# Mutations in a minibinder against MoaC

The target was cyclic pyranopterin monophosphate synthase MoaC from an unclassified Anaeromyxobacter: MKMIDVGAKPKTERVAVARGFVAMSAETVARVERGDVEKGDVLAAARLAGVMAAKKTPELVPLCHPIALSAVDVEAEPGPRGVAVSATVRTVDRTGVEMEALAAVAAACLTIYDMLKRYEKGMRIEGLELVEKKGGRSGHWRRDAGAAAAPAPTPASRGRGRARRRA

The starting design was an 81-residue minibinder: HDDDDDDDRRNRRRYLEVLEMVRRAMEELGDEGVIRVRPNRPGRDGDGRRRADFRIRWINSDDDDEQMDEINRMIRELRRQ

The two are predicted to dock like this:
Amino acid sequence: MKMIDVGAKPKTERVAVARGFVAMSAETVARVERGDVEKGDVLAAARLAGVMAAKKTPELVPLCHPIALSAVDVEAEPGPRGVAVSATVRTVDRTGVEMEALAAVAAACLTIYDMLKRYEKGMRIEGLELVEKKGGRSGHWRRDAGAAAAPAPTPASRGRGRARRRA
Amino acid sequence: HDDDDDDDRRNRRRYLEVLEMVRRAMEELGDEGVIRVRPNRPGRDGDGRRRADFRIRWINSDDDDEQMDEINRMIRELRRQ
């Protein structure tokens, strides 16, 4: 006679994408593009800070449990109104990585602000938000995706997914 | 011309700075995984010339000692120039 194993639930692939923006003047963007920043390479530092923060998310968000990550990608792109930041985080686990993606973007944005603040104190970190998640029982969610294929979101998630932004 | 030589020196310094930042980050992580540094799409400076930029990502890999050795080798090579 064998005991029935109540077993752990299977781990699945999970992906989360977040974004943010550091708004700044055209003159400050031009400094970034020229590489004329005394503290060093802003884009490289922001990307690295985001990578580190994703891995240290429980140190930033104490009630977030540690998750073993598979990959962290952080992008930082200058444009006419500032620097756009995004992060993609991947894992194989029982929980998603939304907080790790958000933490990565937040840290990248803080790093951009820190390195440029001597030139422009009035910069704003804006639009920190989840863009997409994949995996798990809740399936695929995207900020701008149509709702035809997805069931209504649970009440816990509804406020973040609405497209009520004017920009 | 002299502008091309100046750009090459600035780009080498930038790459060296990035590699040294990555080395410190990998030391701090205590190694689970590797941080890869790759050239990104070229940016522009004030006269439209290409400026070095770098994609940075972390992956879960067992090759952390090998990656650290490679980073140290690249740093030594860049410093010799």

The site combined a helical face of MoaC, from Ala44 to Lys56, with an adjoining strand running from Ser70 to Glu77 and a patch around Glu33 and Arg34. The binder laid its first helix against that face and paired its second strand with the target's strand.

All structures and binding effects here were computed, not measured. Each mutant of the binder was compared with the incumbent, the best design up to that point.

## Asparagine 40 to valine, arginine 51 to lysine, tryptophan 58 to glutamate

The modelled interface deteriorated sharply, and the mutant could not be placed reliably. In the binder's second strand, Trp58 had packed against target Val51, Lys55 and Leu69 through Val72. Replacing that broad ring with a small, charged side chain was the likeliest cause. However, binder Arg51, in a loop, had also hydrogen-bonded to target Glu33's backbone, while first-strand Asn40 had only grazed target Arg47.

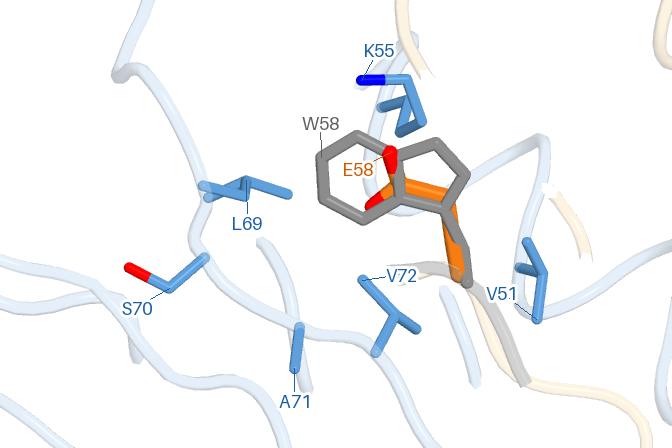
Binder tryptophan 58 to glutamate, overlaid on the earlier pose near target Val51, Lys55 and Leu69 through Val72, with the old side chain gray, the new one orange and target residues blue. Throughout, dashed lines are the polar contacts of just the one model drawn; a bond that most other predictions lack is treated as absent in the text.

## Leucine 29 to alanine, arginine 51 to glutamine

This pair made the modelled interface deteriorate, leaving the pose uncertain. Leu29, on the binder's first helix, had rested on target Met52 and Lys55, which alanine may have been too short to reach. The binder's Arg51 contacts with target Glu33 and Arg34 were also at stake.

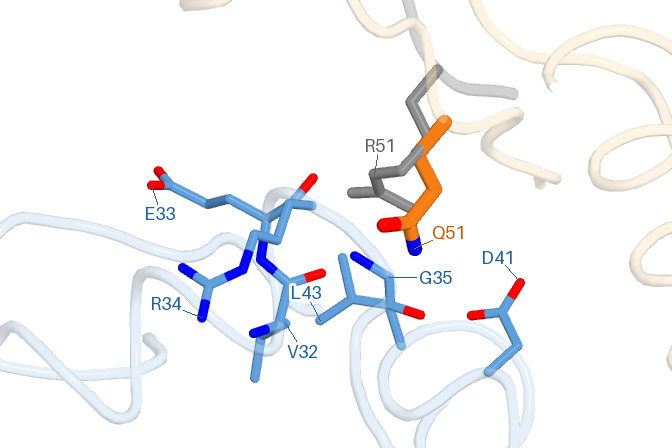
Binder arginine 51 to glutamine, beside target Glu33, Arg34 and Asp41.

## Leucine 29 to tryptophan, aspartate 45 to asparagine, arginine 55 to glutamate

The modelled interface deteriorated, with no dependable pose. Tryptophan may have fitted poorly where binder Leu29 met target Met52 and Lys55. The binder's second-strand Arg55 had lain near target Glu75, so glutamate there risked repulsion. Its loop residue Asp45 had only brushed target Glu33 and Arg34.

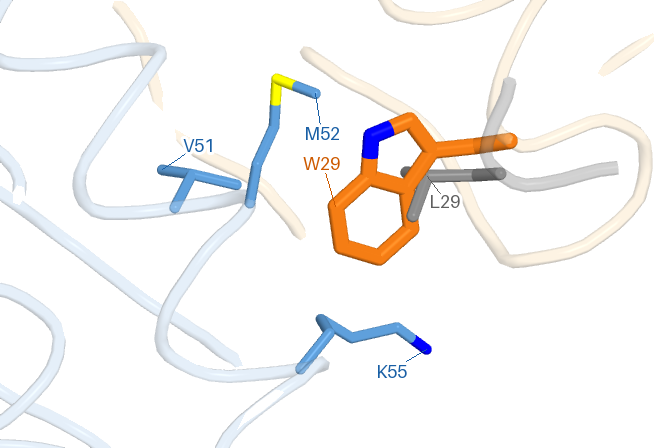
Binder leucine 29 to tryptophan, near target Val51, Met52 and Lys55.

## Methionine 21 to alanine, glutamate 28 to methionine, aspartate 53 to glutamate

With these mutations the modelled interface deteriorated, and the binder's placement became unclear. On its first helix, Met21 had packed on target Ala45, and Glu28 had touched target Met52 and formed a salt bridge with target Lys56. On its second strand, Asp53 had paired with target Arg47. Lost bulk, lost charge or a lengthened acid could each have contributed.

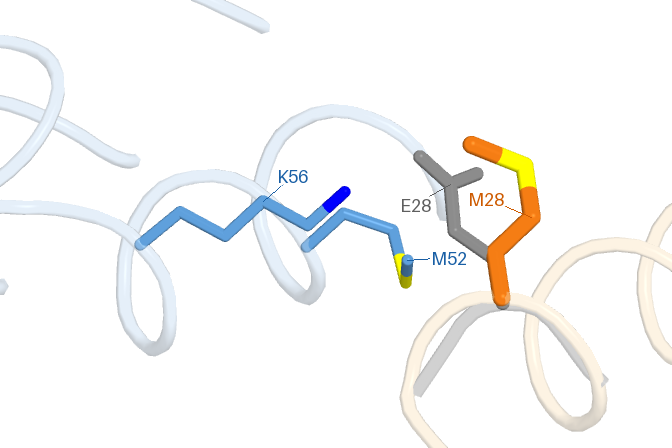
Binder glutamate 28 to methionine, overlaid on the earlier pose near target Met52 and Lys56.

## Arginine 57 to lysine, asparagine 60 to lysine

The modelled interface improved, and this mutant became the incumbent. Both positions lay in the binder's second strand. Lys57 still packed on target Asp73 but lost arginine's salt bridge to it, while Lys60 kept the packing and backbone hydrogen bond with target Ser70. These contacts did not explain the gain.

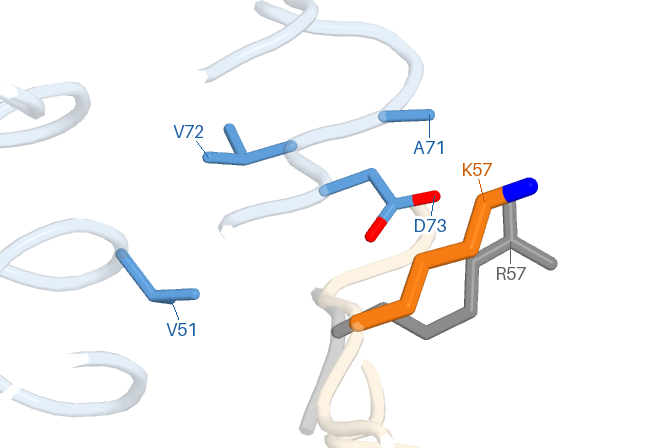
Binder arginine 57 to lysine, beside target Ala71, Val72 and Asp73.

## Aspartate 45 to leucine, lysine 60 to methionine

The modelled interface held about level, so the incumbent stayed. Binder Leu45 gave up aspartate's packing on target Arg34, and binder Arg51 traded its hydrogen bond to target Glu33 for a salt bridge with target Asp41. Binder Met60 held target Ser70 just as asparagine and lysine had, consistent with a backbone pairing that tolerated different side chains.

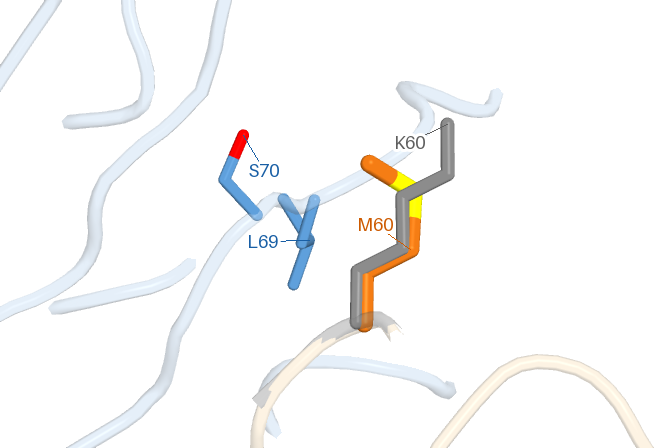
Binder lysine 60 to methionine, next to target Leu69 and Ser70.

## Glutamate 32 to aspartate, arginine 51 to valine

Together these loop mutations improved the modelled interface and were carried forward. Binder position 32 made no lasting target contact either way. Binder Val51 packed on target Arg34 in place of arginine's hydrogen bond to target Glu33, and binder Arg14 gained a salt bridge with target Asp41. A compact, uncharged residue may have suited the hydrocarbon stem of the target's arginine.

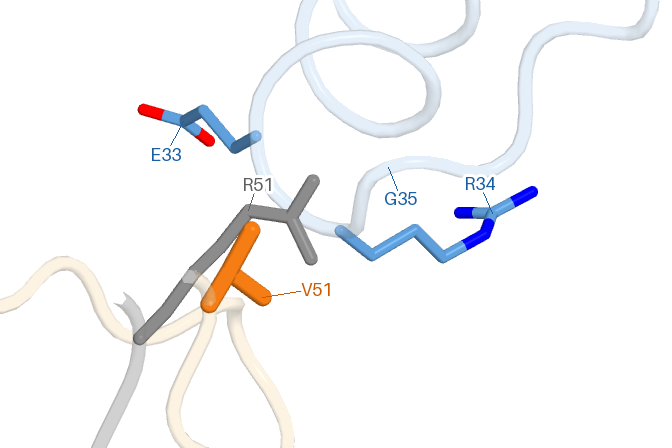
Binder arginine 51 to valine, beside target Glu33, Arg34 and Gly35.

## Arginine 41 to leucine, methionine 74 to glutamate

The modelled interface improved, giving a new incumbent. Neither binder position, 41 in a loop or 74 in the second helix, touched the target consistently before or after. Binder Arg55 gained a salt bridge with target Glu77 while approaching the like-charged target Arg47. Any benefit was presumably indirect.

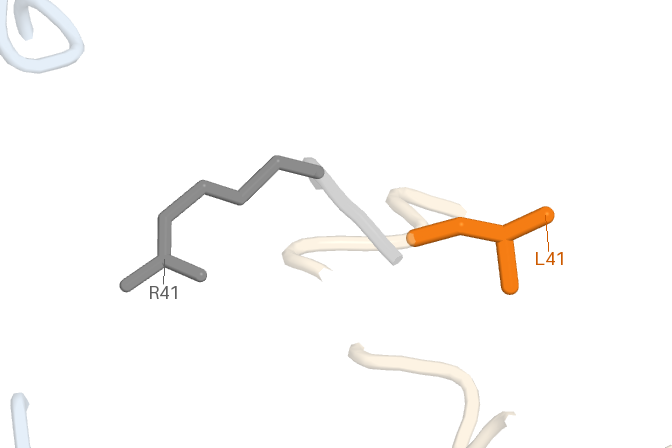
Binder arginine 41 to leucine, with no target residue near enough to draw.

## Valine 51 to tryptophan, tryptophan 58 to glutamate

A large deterioration of the modelled interface followed, with no trustworthy pose. A bulky ring replaced binder Val51 against target Arg34, and glutamate again replaced binder Trp58 between the target's helix and strand. The repeat strengthened the case that this largely nonpolar patch disfavored an acid, without isolating the effect.

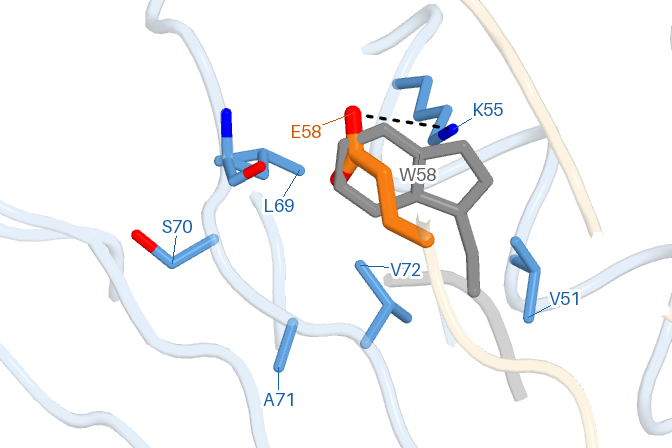
Binder tryptophan 58 to glutamate, near target Val51, Lys55 and Leu69 through Val72.

## Leucine 29 to glutamate, valine 51 to methionine, aspartate 53 to glutamine

The modelled interface deteriorated badly. Binder Glu29 exchanged leucine's packing on target Lys55 for contact with target Met52 and a salt bridge to target Lys56, and binder Met51 added contacts with target Glu33 and Gly35. However, the binder's neutral Gln53 lost the salt bridge to target Arg47, and its Glu28 stopped packing on target Met52 and Lys56. The new contacts apparently could not offset these losses.

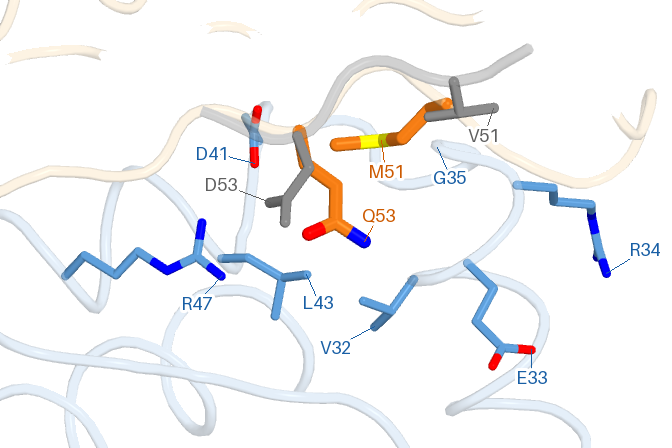
Binder valine 51 to methionine and aspartate 53 to glutamine, near target Glu33, Arg34, Gly35 and Arg47.

## Leucine 29 to glycine, aspartate 31 to proline

Here the modelled interface deteriorated. Binder Gly29 lost the packing on target Lys55 and only skimmed target Met52, while binder Glu28 lost its packing and its salt bridge to target Lys56. Binder loop position 31 had no persistent contact in either form. Flexible glycine and a nearby proline may have distorted the end of the helix.

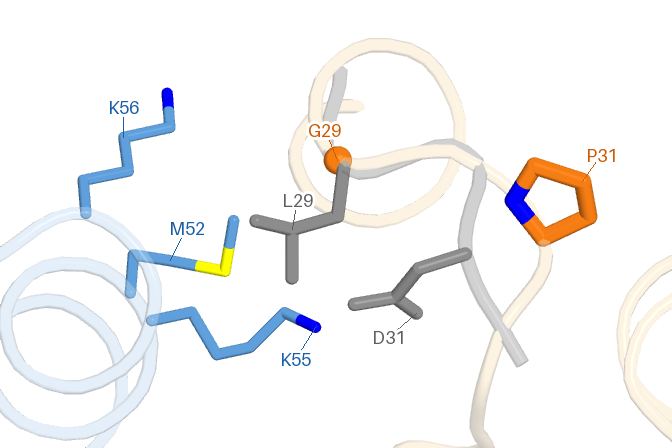
Binder leucine 29 to glycine and aspartate 31 to proline, near target Met52, Lys55 and Lys56.

## Alanine 25 to glycine, leucine 29 to phenylalanine

These helix mutations caused the modelled interface to deteriorate steeply. Binder Ala25 had packed on target Leu48 and Met52, whereas glycine hardly reached Met52. The binder's Phe29 covered target Met52 and Lys55, and its Met21 picked up target Leu48, but its Glu28 lost packing. Losing a snug methyl group while enlarging a neighbor probably unsettled the helix's fit.

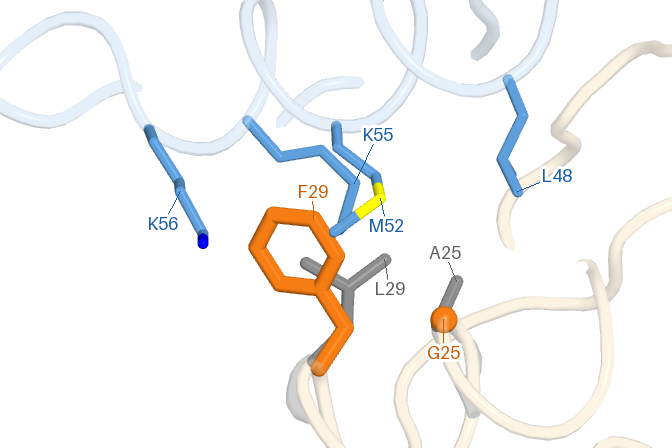
Binder alanine 25 to glycine and leucine 29 to phenylalanine, against target Leu48, Met52, Lys55 and Lys56.

## Aspartate 5 to glutamate, aspartate 45 to asparagine, arginine 55 to lysine

The modelled interface improved, and the incumbent took on all three mutations. Binder Lys55 kept the salt bridge to target Glu77 and added one to target Glu75, although it remained near target Arg47. Binder Asn45 gained a hydrogen bond to target Glu33's backbone, plausibly because an amide can donate one where aspartate cannot. Its earlier appearance in a losing mutant had therefore said little about it alone. Position 5, in the binder's first helix, remained without a steady contact.

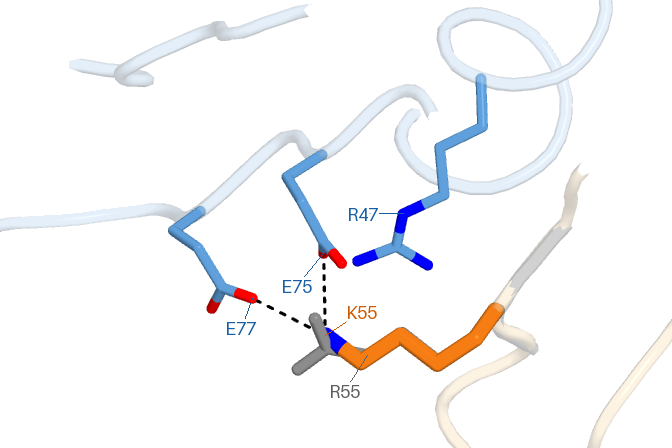
Binder arginine 55 to lysine, among target Arg47, Glu75 and Glu77.

## Asparagine 45 to tyrosine, isoleucine 56 to glutamate

The modelled interface deteriorated severely, and no convincing pose emerged. Ile56, in the binder's second strand, had packed on target Ala44, Arg47 and Leu48. Burying a charge on that mostly hydrocarbon surface was probably costly despite the nearby arginine. Tyrosine also removed the binder amide that had bonded to target Glu33.

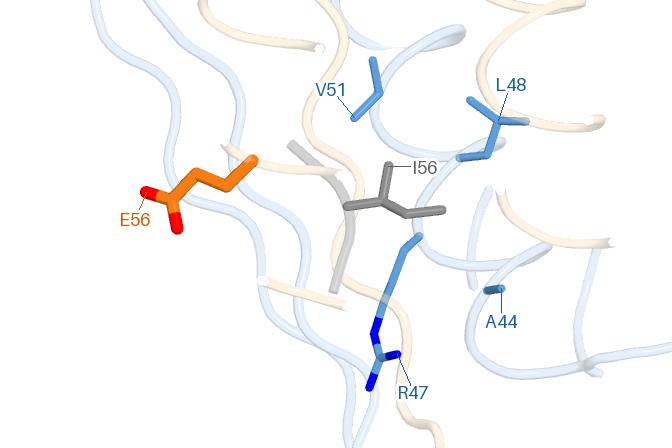
Binder isoleucine 56 to glutamate, overlaid on the earlier pose near target Ala44, Arg47, Leu48 and Val51.

## Methionine 21 to glutamine, phenylalanine 54 to tyrosine

The result was a major deterioration in the modelled interface. Binder Gln21 only grazed target Ala45 and Leu48, suggesting that a polar amide filled methionine's place poorly. In the binder's second strand, Tyr54 kept the backbone hydrogen bond to target Arg47, though its added hydroxyl could not be ruled out as a cause. Binder Lys55 also lost its salt bridge to target Glu75.

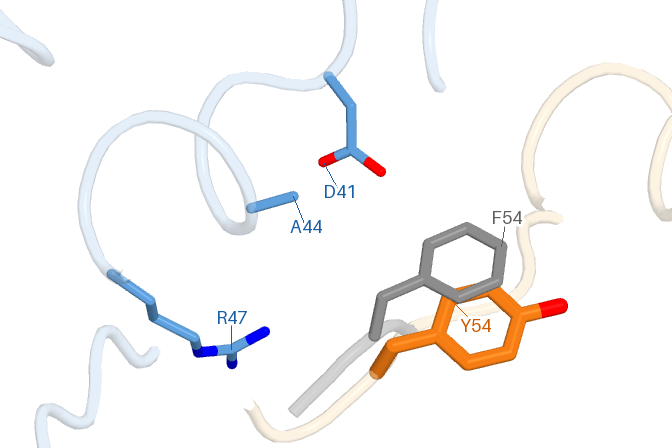
Binder phenylalanine 54 to tyrosine, near target Asp41, Ala44 and Arg47.

## Isoleucine 56 to threonine, tryptophan 58 to phenylalanine

The modelled interface deteriorated greatly, and the pose was unresolved. Threonine offered target Ala44, Arg47 and Leu48 a smaller, more polar partner than the binder's isoleucine. Phenylalanine stayed aromatic but may have covered too little of the surface around target Val51 and Val72. Their separate effects remained unknown.

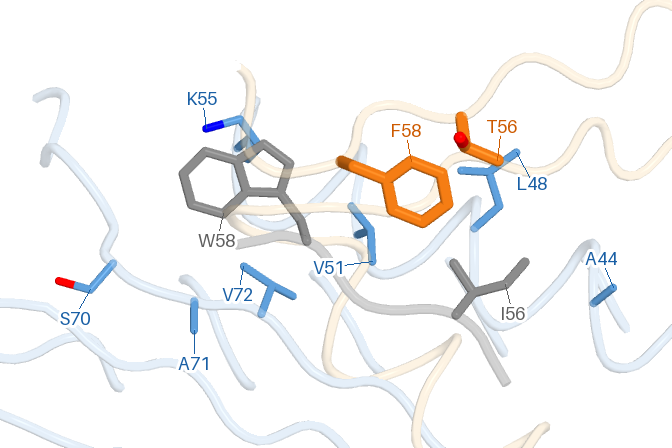
Binder isoleucine 56 to threonine and tryptophan 58 to phenylalanine, overlaid on the earlier pose near target Ala44, Leu48, Val51, Lys55 and Val72.

## The final design

The best design was the last incumbent: HDDDEDDDRRNRRRYLEVLEMVRRAMEELGDDGVIRVRPNLPGRNGDGRRVADFKIKWIKSDDDDEQMDEINREIRELRRQ

It differed from the start at Glu5, Asp32, Leu41, Asn45, Val51, Lys55, Lys57, Lys60 and Glu74. Its modelled interface was much improved and confidently predicted.

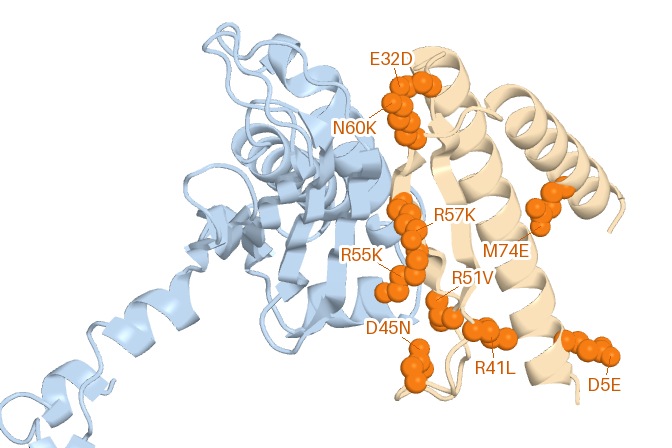
The final complex, with the target pale blue, the binder pale orange and side chains that differ from the start as orange spheres.

## What the predictions favored against MoaC

Because mutations always came in groups, these preferences are inferences. The predictions favored a nonpolar core: binder Trp58 between the target's helix and strand, and binder Ile56 over target Ala44, Arg47 and Leu48. The binder's Met21, small Ala25 and medium-sized Leu29 followed target Ala45, Leu48, Met52 and Lys55. Backbone hydrogen bonds from binder positions 58 and 60 secured target Val72 and Ser70, with some side-chain freedom at 60.

Around that core, the predictions favored complementary charges: binder Glu28 for target Lys56, binder Asp53 for target Arg47, and binder Lys55 for target Glu75 and Glu77. Near target Glu33 and Arg34, they favored a hydrogen-bond donor at binder position 45 and a compact valine at 51.

The changes to avoid were shrinking core side chains, making them polar or charged, enlarging Leu29, and neutralizing the binder's paired acids. Every mutant containing one of these had a poorer modelled interface, even when it gained contacts elsewhere.